# Substitutions in a nanobody against a Bacteroidota response regulator receiver protein

The target, a response regulator receiver protein from Bacteroidota: MKEVSILYICRNADIVDTMVRVINKTENWKGVGVQTDDQAMEIFSENNFDIILLGSGIEDASEKRLRSYFTSRCEDVIVIQHYGGGSGLLQTEILQALSQKE

The starting nanobody, numbered sequentially along its chain: QVQLQESGGGLVQAGGSLRLSCAASGSTISNSQVGWYRQAPGKQRELVAVIAKGITYYADSVKGRFTISRDNAKNTVYLQMDSLRPEDTAVYYCNALIVEYDSGSYWGQGTQVTVSS

A model of the two together, with the target as the first chain:
């Protein structure tokens, strides 16, 4: 089974809490969630991630800065915006993104 | 039903060490993101360290001095704090994002750490 490492970023603490629990409940997924751009860039620099999930509320300038930071350090990382639809769709979104990575 | 209990705080001289414990009851923390936060008087609560499934994070201010770890047999997360400085003085809180039974976000009540020069 292939493990997937996921970094979640969202300004809303309650949404971070919920999404991290959903990710970590899934077998073979490893998730961590943070709220600020600085936290996200720092944790990315020290760990390997397959997927970066950007939650709602991330301003356009921050998204551009984060995407530039992540892709300059790892060309293979997949950055996805996850709008707060039901958590049941998260698995489909992740699996679809990973299938396009090949 | 899930409860987190911090312990291990106290008064220590600069350069000393303390080990904080965050013991969970009512559910397992083995797959949970657990974070240590601290709040000094007059300041906002700040993230210090995180442990998740195979992932760790440390704030720059504590990197190299603090180590977060998990003991699944004791259902406990530790923060080993070495080379303590007066600016580490704060109330330290743990937060666990429980994914197993009684899923949710839980906080402890905090443990005081005071570092004197």
């Amino acid at each position: 089974m292939k493990e997937v490492s996921i970094l979640y970023i969202c300004r809303n603490a309650d949404i971070v809490d919920t999404m991290v629990r959903v990710i970590n409940k899934t077998e073979n997924w490893k998730g961590v969630g943070v709220q600020t751009d600085d936290q996200a860039m720092e944790i990315f620099s020290e760990n390997n991630f397959d997927i970066i999930l950007l939650g709602s509320g991330i301003e356009d300038a921050s998204e551009k800065r984060l995407r530039s930071y992540f892709t300059s350090r790892c060309e293979d990382v997949i950055v996805i915006q996850h709008y707060g639809g039901g958590s049941g769709l998260l698995q489909t979104e992740i699996l679809q993104a990973l299938s396009q990575k090949e | 039903q899930v409860q987190l209990q911090e312990s291990g705080g106290g008064l220590v001289q600069a350069g000393g060490s303390l080990r904080l414990s965050c013991a969970a009851s009512g559910s397992t923390i083995s797959n949970s993101q657990v974070g240590w936060y601290r709040q000094a008087p007059g300041k906002q609560r700040e993230l210090v360290a995180v442990i998740a499934k195979g992932i760790t994070y440390y704030a720059d201010s504590v990197k190299g001095r603090f180590t977060i770890s998990r003991d699944n047999a004791k259902n406990t997360v530790y923060l080993q704090m070495d080379s303590l400085r007066p600016e580490d003085t704060a109330v330290y809180y743990c937060n666990a994002l429980i994914v197993e039974y009684d899923s949710g976000s839980y906080w402890g009540q905090g443990t005081q750490v005071t570092v004197s020069s």

All structures and binding outcomes here were computed, not measured.

## I98T/S103D

In the binder's CDR3, Ile98 grazed the target's Arg21 and Ser103 hydrogen-bonded to it. Predicted binding after I98T/S103D deteriorated sharply, leaving no reliable pose. An aspartate near an arginine looks attractive, but charge pairing may have needed a geometry this loop could not supply. Either substitution could have been responsible.

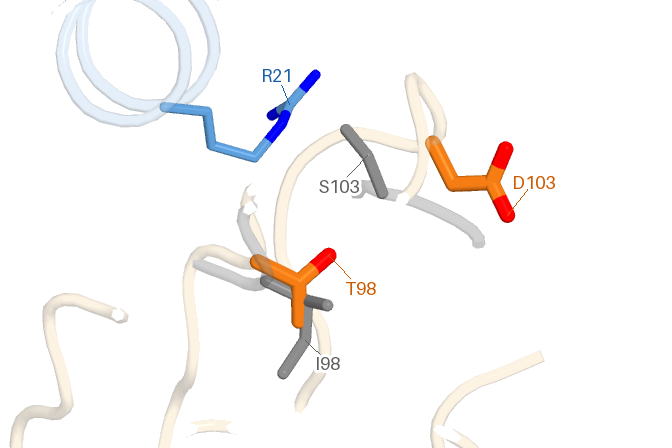
I98T/S103D overlaid on the baseline's pose near target Arg21, with old side chains gray, new ones orange and target residues blue. Each close-up shows one of several predicted models, with close polar atoms joined by dashes; some don't hold up in repeat predictions, and the text doesn't count them.

## K53I/G104Q

Lys53 in CDR2 hydrogen-bonded to the backbone of target Asn24 and Trp29 and packed against Asn24 and Lys30, while Gly104 brushed Arg21. What K53I/G104Q did, basically, was slash predicted binding. The complex could not be modelled with confidence. Isoleucine cannot make lysine's side-chain hydrogen bonds, a plausible cause, though replacing the flexible glycine may also have hurt.

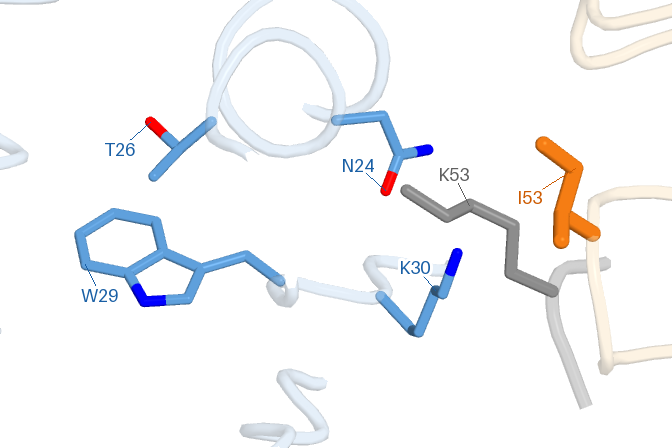
K53I beside target Asn24, Trp29 and Lys30.

## I55S

Ile55 in CDR2 rested against the target's Lys30, Val32, Ile43 and Phe49. With I55S, the binder was expected to bind less tightly, and its placement became uncertain. A small, polar serine probably left this largely hydrophobic patch poorly covered.

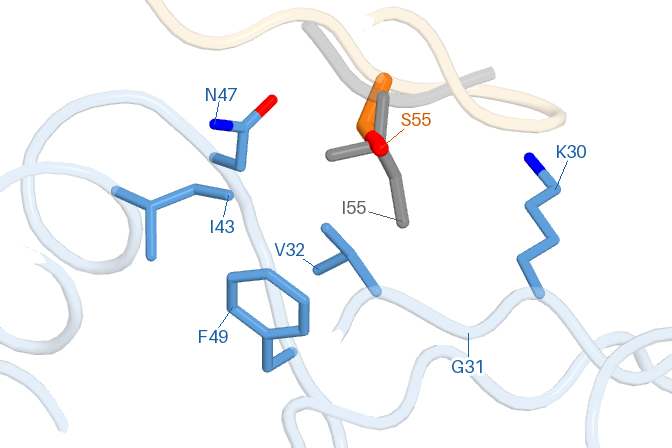
I55S overlaid on the baseline's pose among target Lys30, Val32, Ile43 and Phe49.

## N31Y/Q33M/A52L/Y58L

Gln33 in CDR1 packed against target Val20 and Val32 and hydrogen-bonded to the backbone of Gly33. The others made only glancing contact with the target: Asn31 with Asn24, Ala52 with Gly31 and Val32, and Tyr58 with Glu42 and Glu46. Relative to the baseline, these substitutions made a far poorer predicted binder, with no dependable pose. Losing glutamine's amide or crowding position 52 could explain it.

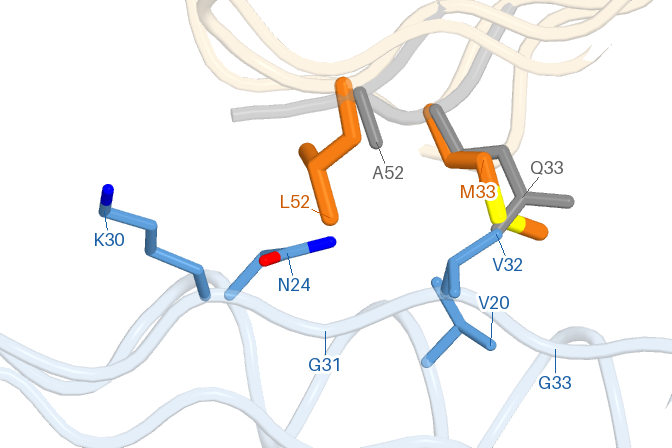
Q33M and A52L overlaid on the baseline's pose near target Val20, Gly31, Val32 and Gly33.

## I55L/Y58G/G104S/S105F

Ile55 covered the hydrophobic patch, and Ser105 hydrogen-bonded to and packed against target Asp17. Tyr58 skimmed the target's Glu42 and Glu46, and Gly104 its Arg21. The combination severely compromised predicted affinity, and no convincing complex emerged. Putting phenylalanine in place of a hydroxyl beside a carboxylate was one suspect among several.

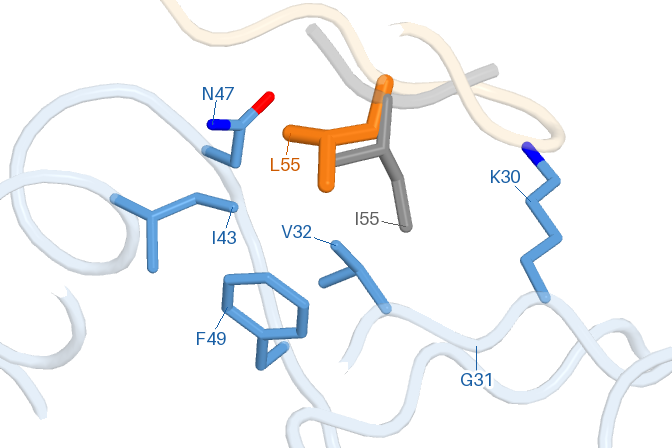
I55L overlaid on the baseline's pose by target Lys30, Val32, Ile43 and Phe49.

## T28S/L97I

Thr28 in CDR1 had no lasting target contact, while Leu97 in CDR3 lay against target Asp17, Val20 and Arg21. Predicted binding after T28S/L97I improved, and this variant became the baseline.

Ile97 kept the same partners, and Ser28 stayed off the target. Elsewhere, Tyr57 gained a hydrogen bond to target Glu42, the backbone of Tyr101 gained one to Arg21, and Ile55 reached Gly31. The binder's Lys63 lost its salt bridge to Glu42, and Ser105 its packing on Asp17. The loops may have settled differently, but neither substitution could be credited alone.

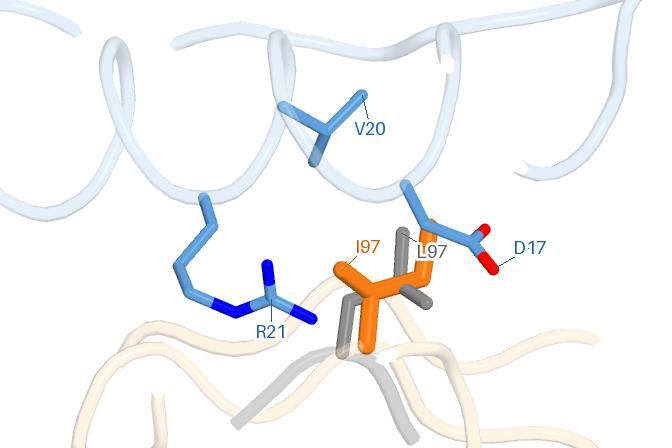
L97I against target Asp17, Val20 and Arg21.

## D102Y

Asp102 in CDR3 was only marginally in contact with target Arg21. What D102Y did, basically, was leave predicted binding as it was, so it was not kept. Tyr102 hydrogen-bonded to Arg21 through its backbone, suggesting that the side chain mattered little.

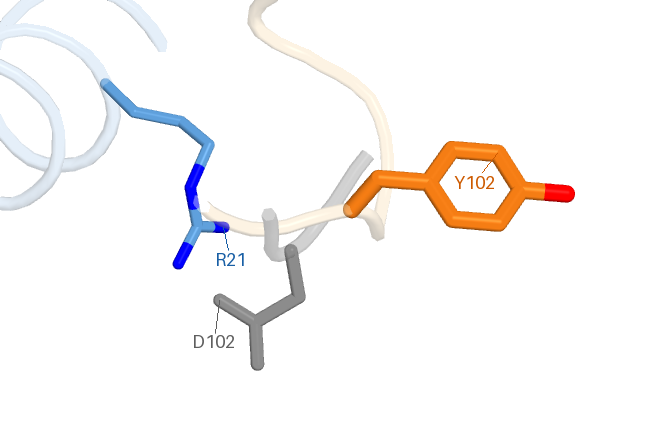
D102Y near target Arg21.

## S105V

Ser105 hydrogen-bonded to target Asp17 through both its side chain and its backbone. With S105V, the binder was expected to bind far less tightly, and it had no trustworthy pose. Valine is only a little larger, but it lacks a hydroxyl, so the carboxylate probably lost an important partner.

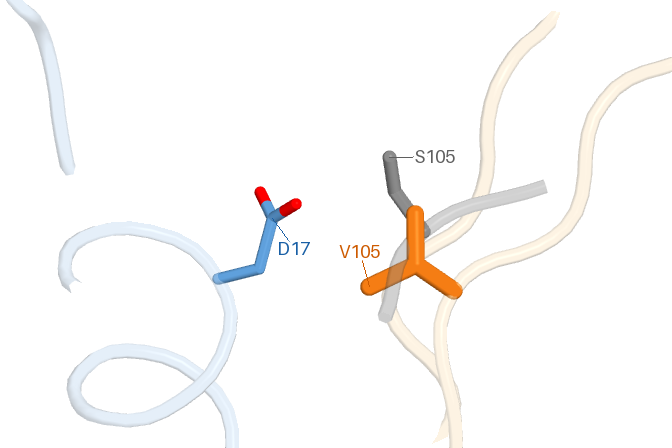
S105V beside target Asp17.

## A52M/K53F/G54Q/I55Y

In this stretch of CDR2, Ala52 packed against target Val32, Lys53 bonded to the backbone of Asn24 and Trp29, Gly54 grazed Lys30, and Ile55 contacted Gly31, Val32, Ile43 and Phe49. Relative to the baseline, the rewritten loop made a much poorer predicted binder that could not be placed reliably. Every side chain grew and the lysine's amine disappeared, so both crowding and lost hydrogen bonds were plausible.

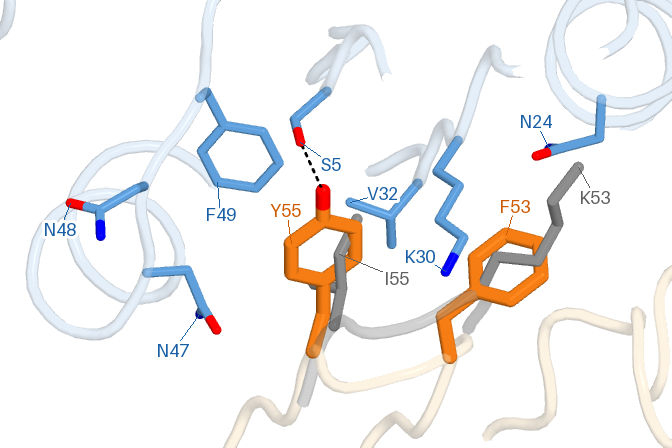
I55Y and K53F near target Asn24, Lys30, Val32 and Phe49.

## Y58L

Tyr58 in CDR2 had no persistent target contact in the baseline. The Y58L substitution boosted predicted affinity and was carried forward.

Leu58 only brushed target Glu46. The binder's Asp60 now packed against Glu42 and Ser105 against Asp17, while Ala52 lost its packing on Val32, and Tyr101 and Ser103 lost backbone hydrogen bonds to Arg21. These mixed shifts did not explain the gain.

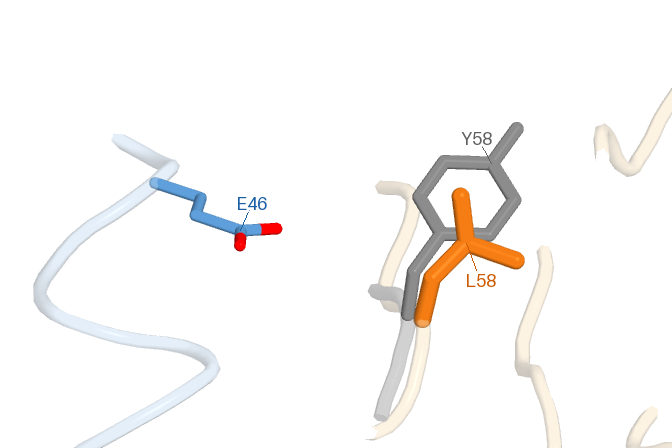
Y58L near target Glu46.

## Q33M

Gln33 still lay against target Val20 and Val32 and bonded to the backbone of Gly33. Predicted binding after Q33M deteriorated drastically, with no credible pose. Methionine is similar in size and should suit valine neighbours, so the missing amide hydrogen bond was the likely cause. This substitution could also have been enough to sink the earlier combination containing it.

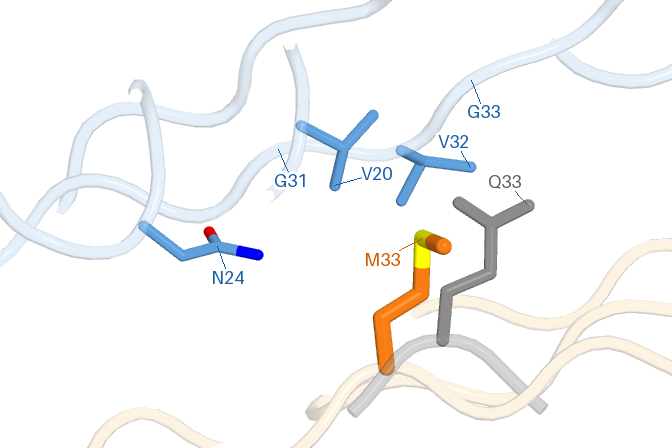
Q33M near target Val20, Val32 and Gly33.

## I97N/Y101G

Ile97 packed against target Asp17, Val20 and Arg21, while Tyr101 had no regular partner on the target. What I97N/Y101G did, basically, was leave predicted binding about level, and the baseline stood. Asn97 hydrogen-bonded to and packed against Asp17 and Arg21 but gave up Val20, while Gly101 made no steady contact. Polar bonds may have compensated for lost hydrophobic packing.

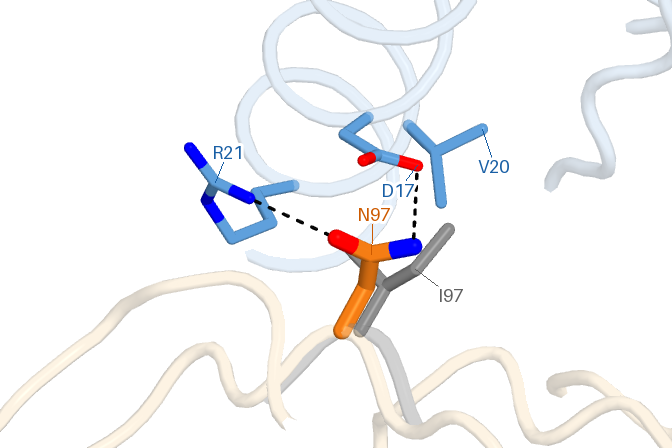
I97N beside target Asp17, Val20 and Arg21.

## I98L

Ile98 sat at the fringe of target Arg21. With I98L, the binder was expected to bind about as tightly, so isoleucine stayed. Leu98 was just as peripheral. Ala52 regained packing on target Val32, while Asp60, Ile97 and Ser105 lost theirs on Glu42, Arg21 and Asp17, respectively. Apparently either isomer fitted here.

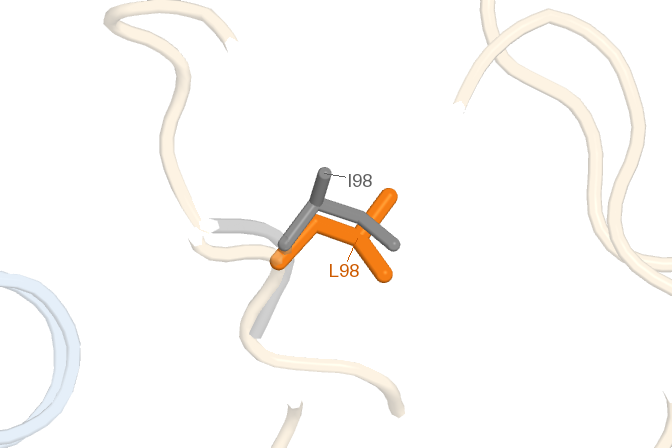
I98L, with no target residue close enough to draw.

## Y57W

Tyr57 in CDR2 hydrogen-bonded to target Glu42 and packed against Glu42 and Ile43. Relative to the baseline, Y57W made an equivalent predicted binder and was not adopted. Trp57 reproduced those contacts, probably because it too combines an aromatic face with a hydrogen-bond donor. Small gains and losses elsewhere, including the binder's Leu47 leaving target Gln39, seemed to cancel.

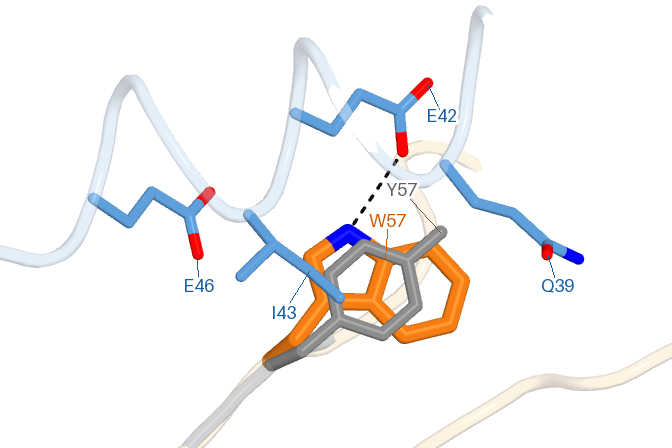
Y57W beside target Gln39, Glu42, Ile43 and Glu46.

## I29L/A52V/Y57W/Y101E

Ile29 and Tyr101 had no stable target contacts, Ala52 grazed target Gly31, and Tyr57 engaged Glu42 and Ile43. Together, these substitutions boosted predicted affinity, and all entered the baseline.

Val52 packed against target Val32, and Trp57 added Gln39 to the tyrosine's partners. Leu29 and Glu101 stayed clear of the target, while the binder's Leu47, Asp60 and Val99 lost packing on Gln39, Glu42 and Asn24, respectively. A snugger fit at position 52 may have helped. Since Y57W alone had been neutral, the gain seemed to need at least one of its companions.

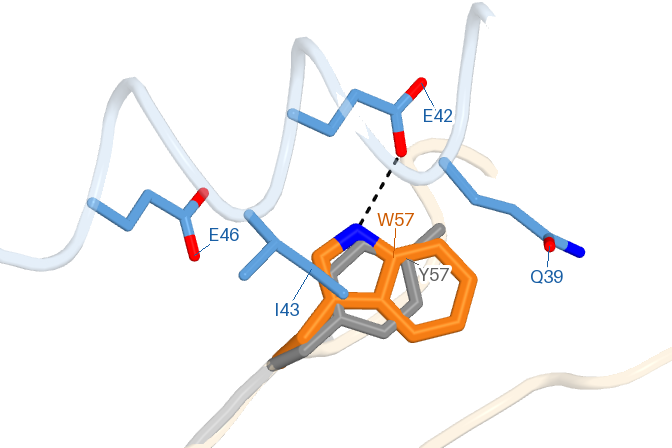
Y57W near target Gln39, Glu42, Ile43 and Glu46.

## V52I/K53E

Val52 rested on target Val32, and Lys53 retained its bonds to the backbone of Asn24 and Trp29. Predicted binding after V52I/K53E deteriorated steeply, and no pose was dependable. Glutamate cannot donate hydrogen bonds to backbone carbonyls as lysine can, though the larger isoleucine may have contributed too.

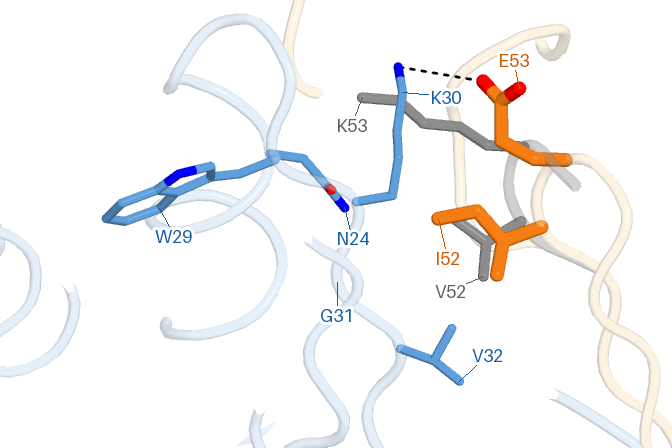
K53E and V52I near target Asn24, Trp29, Lys30 and Val32.

## V52I/G54S/I98D/S103D

Val52 packed against target Val32, Gly54 skimmed Asn47, and Ile98 and Ser103 lightly touched Arg21. What this set did, basically, was greatly reduce predicted binding, leaving the complex unresolved. Crowding in CDR2 or added negative charge in CDR3 might have been responsible. V52I and S103D had each appeared in another losing variant, but never alone.

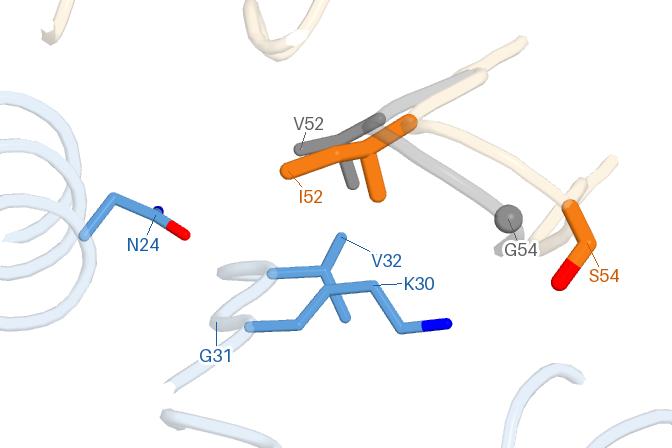
V52I and G54S near target Asn24, Lys30, Gly31 and Val32.

## Q33T/K53F/I97L/S105K

Gln33 and Lys53 bonded to the target's backbone, Ile97 packed against its Asp17, Val20 and Arg21, and Ser105 bonded to Asp17. With these substitutions, the binder was expected to bind far less tightly, and the model gave no firm pose. Leu97 had been tolerated in the starting design, so suspicion fell on disrupted hydrogen bonds at the other positions.

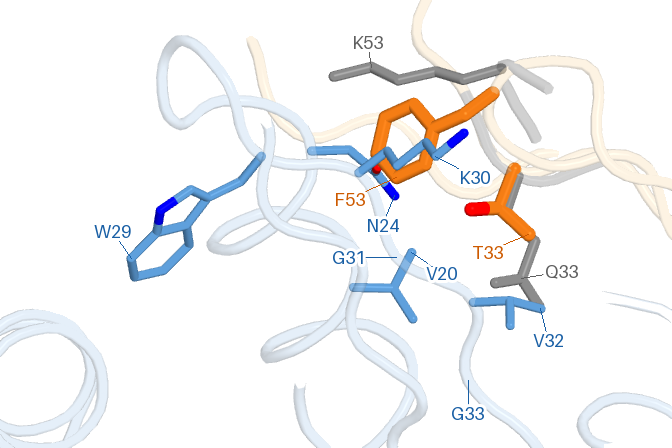
K53F and Q33T overlaid on the baseline's pose near target Val20, Asn24, Trp29 and Gly33.

## The best design

The best design carried T28S/I29L/A52V/Y57W/Y58L/L97I/Y101E. It had a confidently modelled interface and was predicted to bind far better than the starting nanobody.

Its sequence: QVQLQESGGGLVQAGGSLRLSCAASGSSLSNSQVGWYRQAPGKQRELVAVIVKGITWLADSVKGRFTISRDNAKNTVYLQMDSLRPEDTAVYYCNAIIVEEDSGSYWGQGTQVTVSS

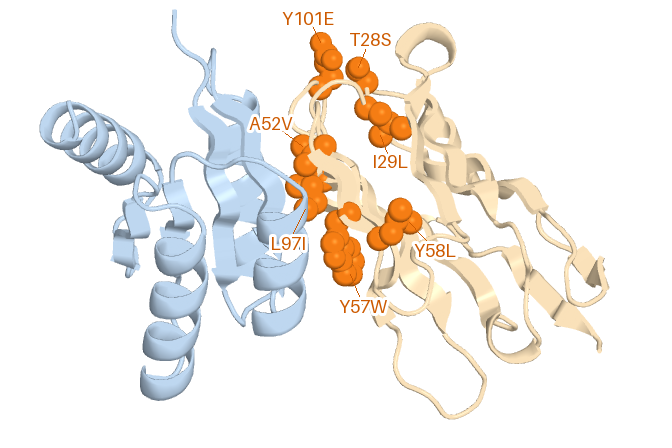
The whole final complex, with the target pale blue, the binder pale orange and side chains that differ from the start as orange spheres.

## What this target wants from a binder

The predictions favor keeping the binder's polar anchors: Gln33 against the backbone of target Gly33, Ser105 against Asp17, and probably Lys53 against the backbone of Asn24 and Trp29. Nonpolar replacements at 33 and 105 were each very costly alone. Every variant replacing Lys53 also fared badly, although each carried other substitutions.

Around those anchors, the predictions favor well-fitted packing. Isoleucine suited position 55, over target Val32 and Phe49, and a small side chain such as valine suited 52. Position 57 accepted tyrosine or tryptophan, aromatics able to hydrogen-bond to Glu42. Position 97, facing Asp17 and Arg21, accommodated leucine, isoleucine or asparagine, and leucine beat tyrosine at the peripheral position 58. Positions 101 and 102 appeared permissive.

The models argue against serine at 55 and, less directly, against extra bulk across 52 to 55 or aspartates at 98 and 103, even with the target's Arg21 nearby.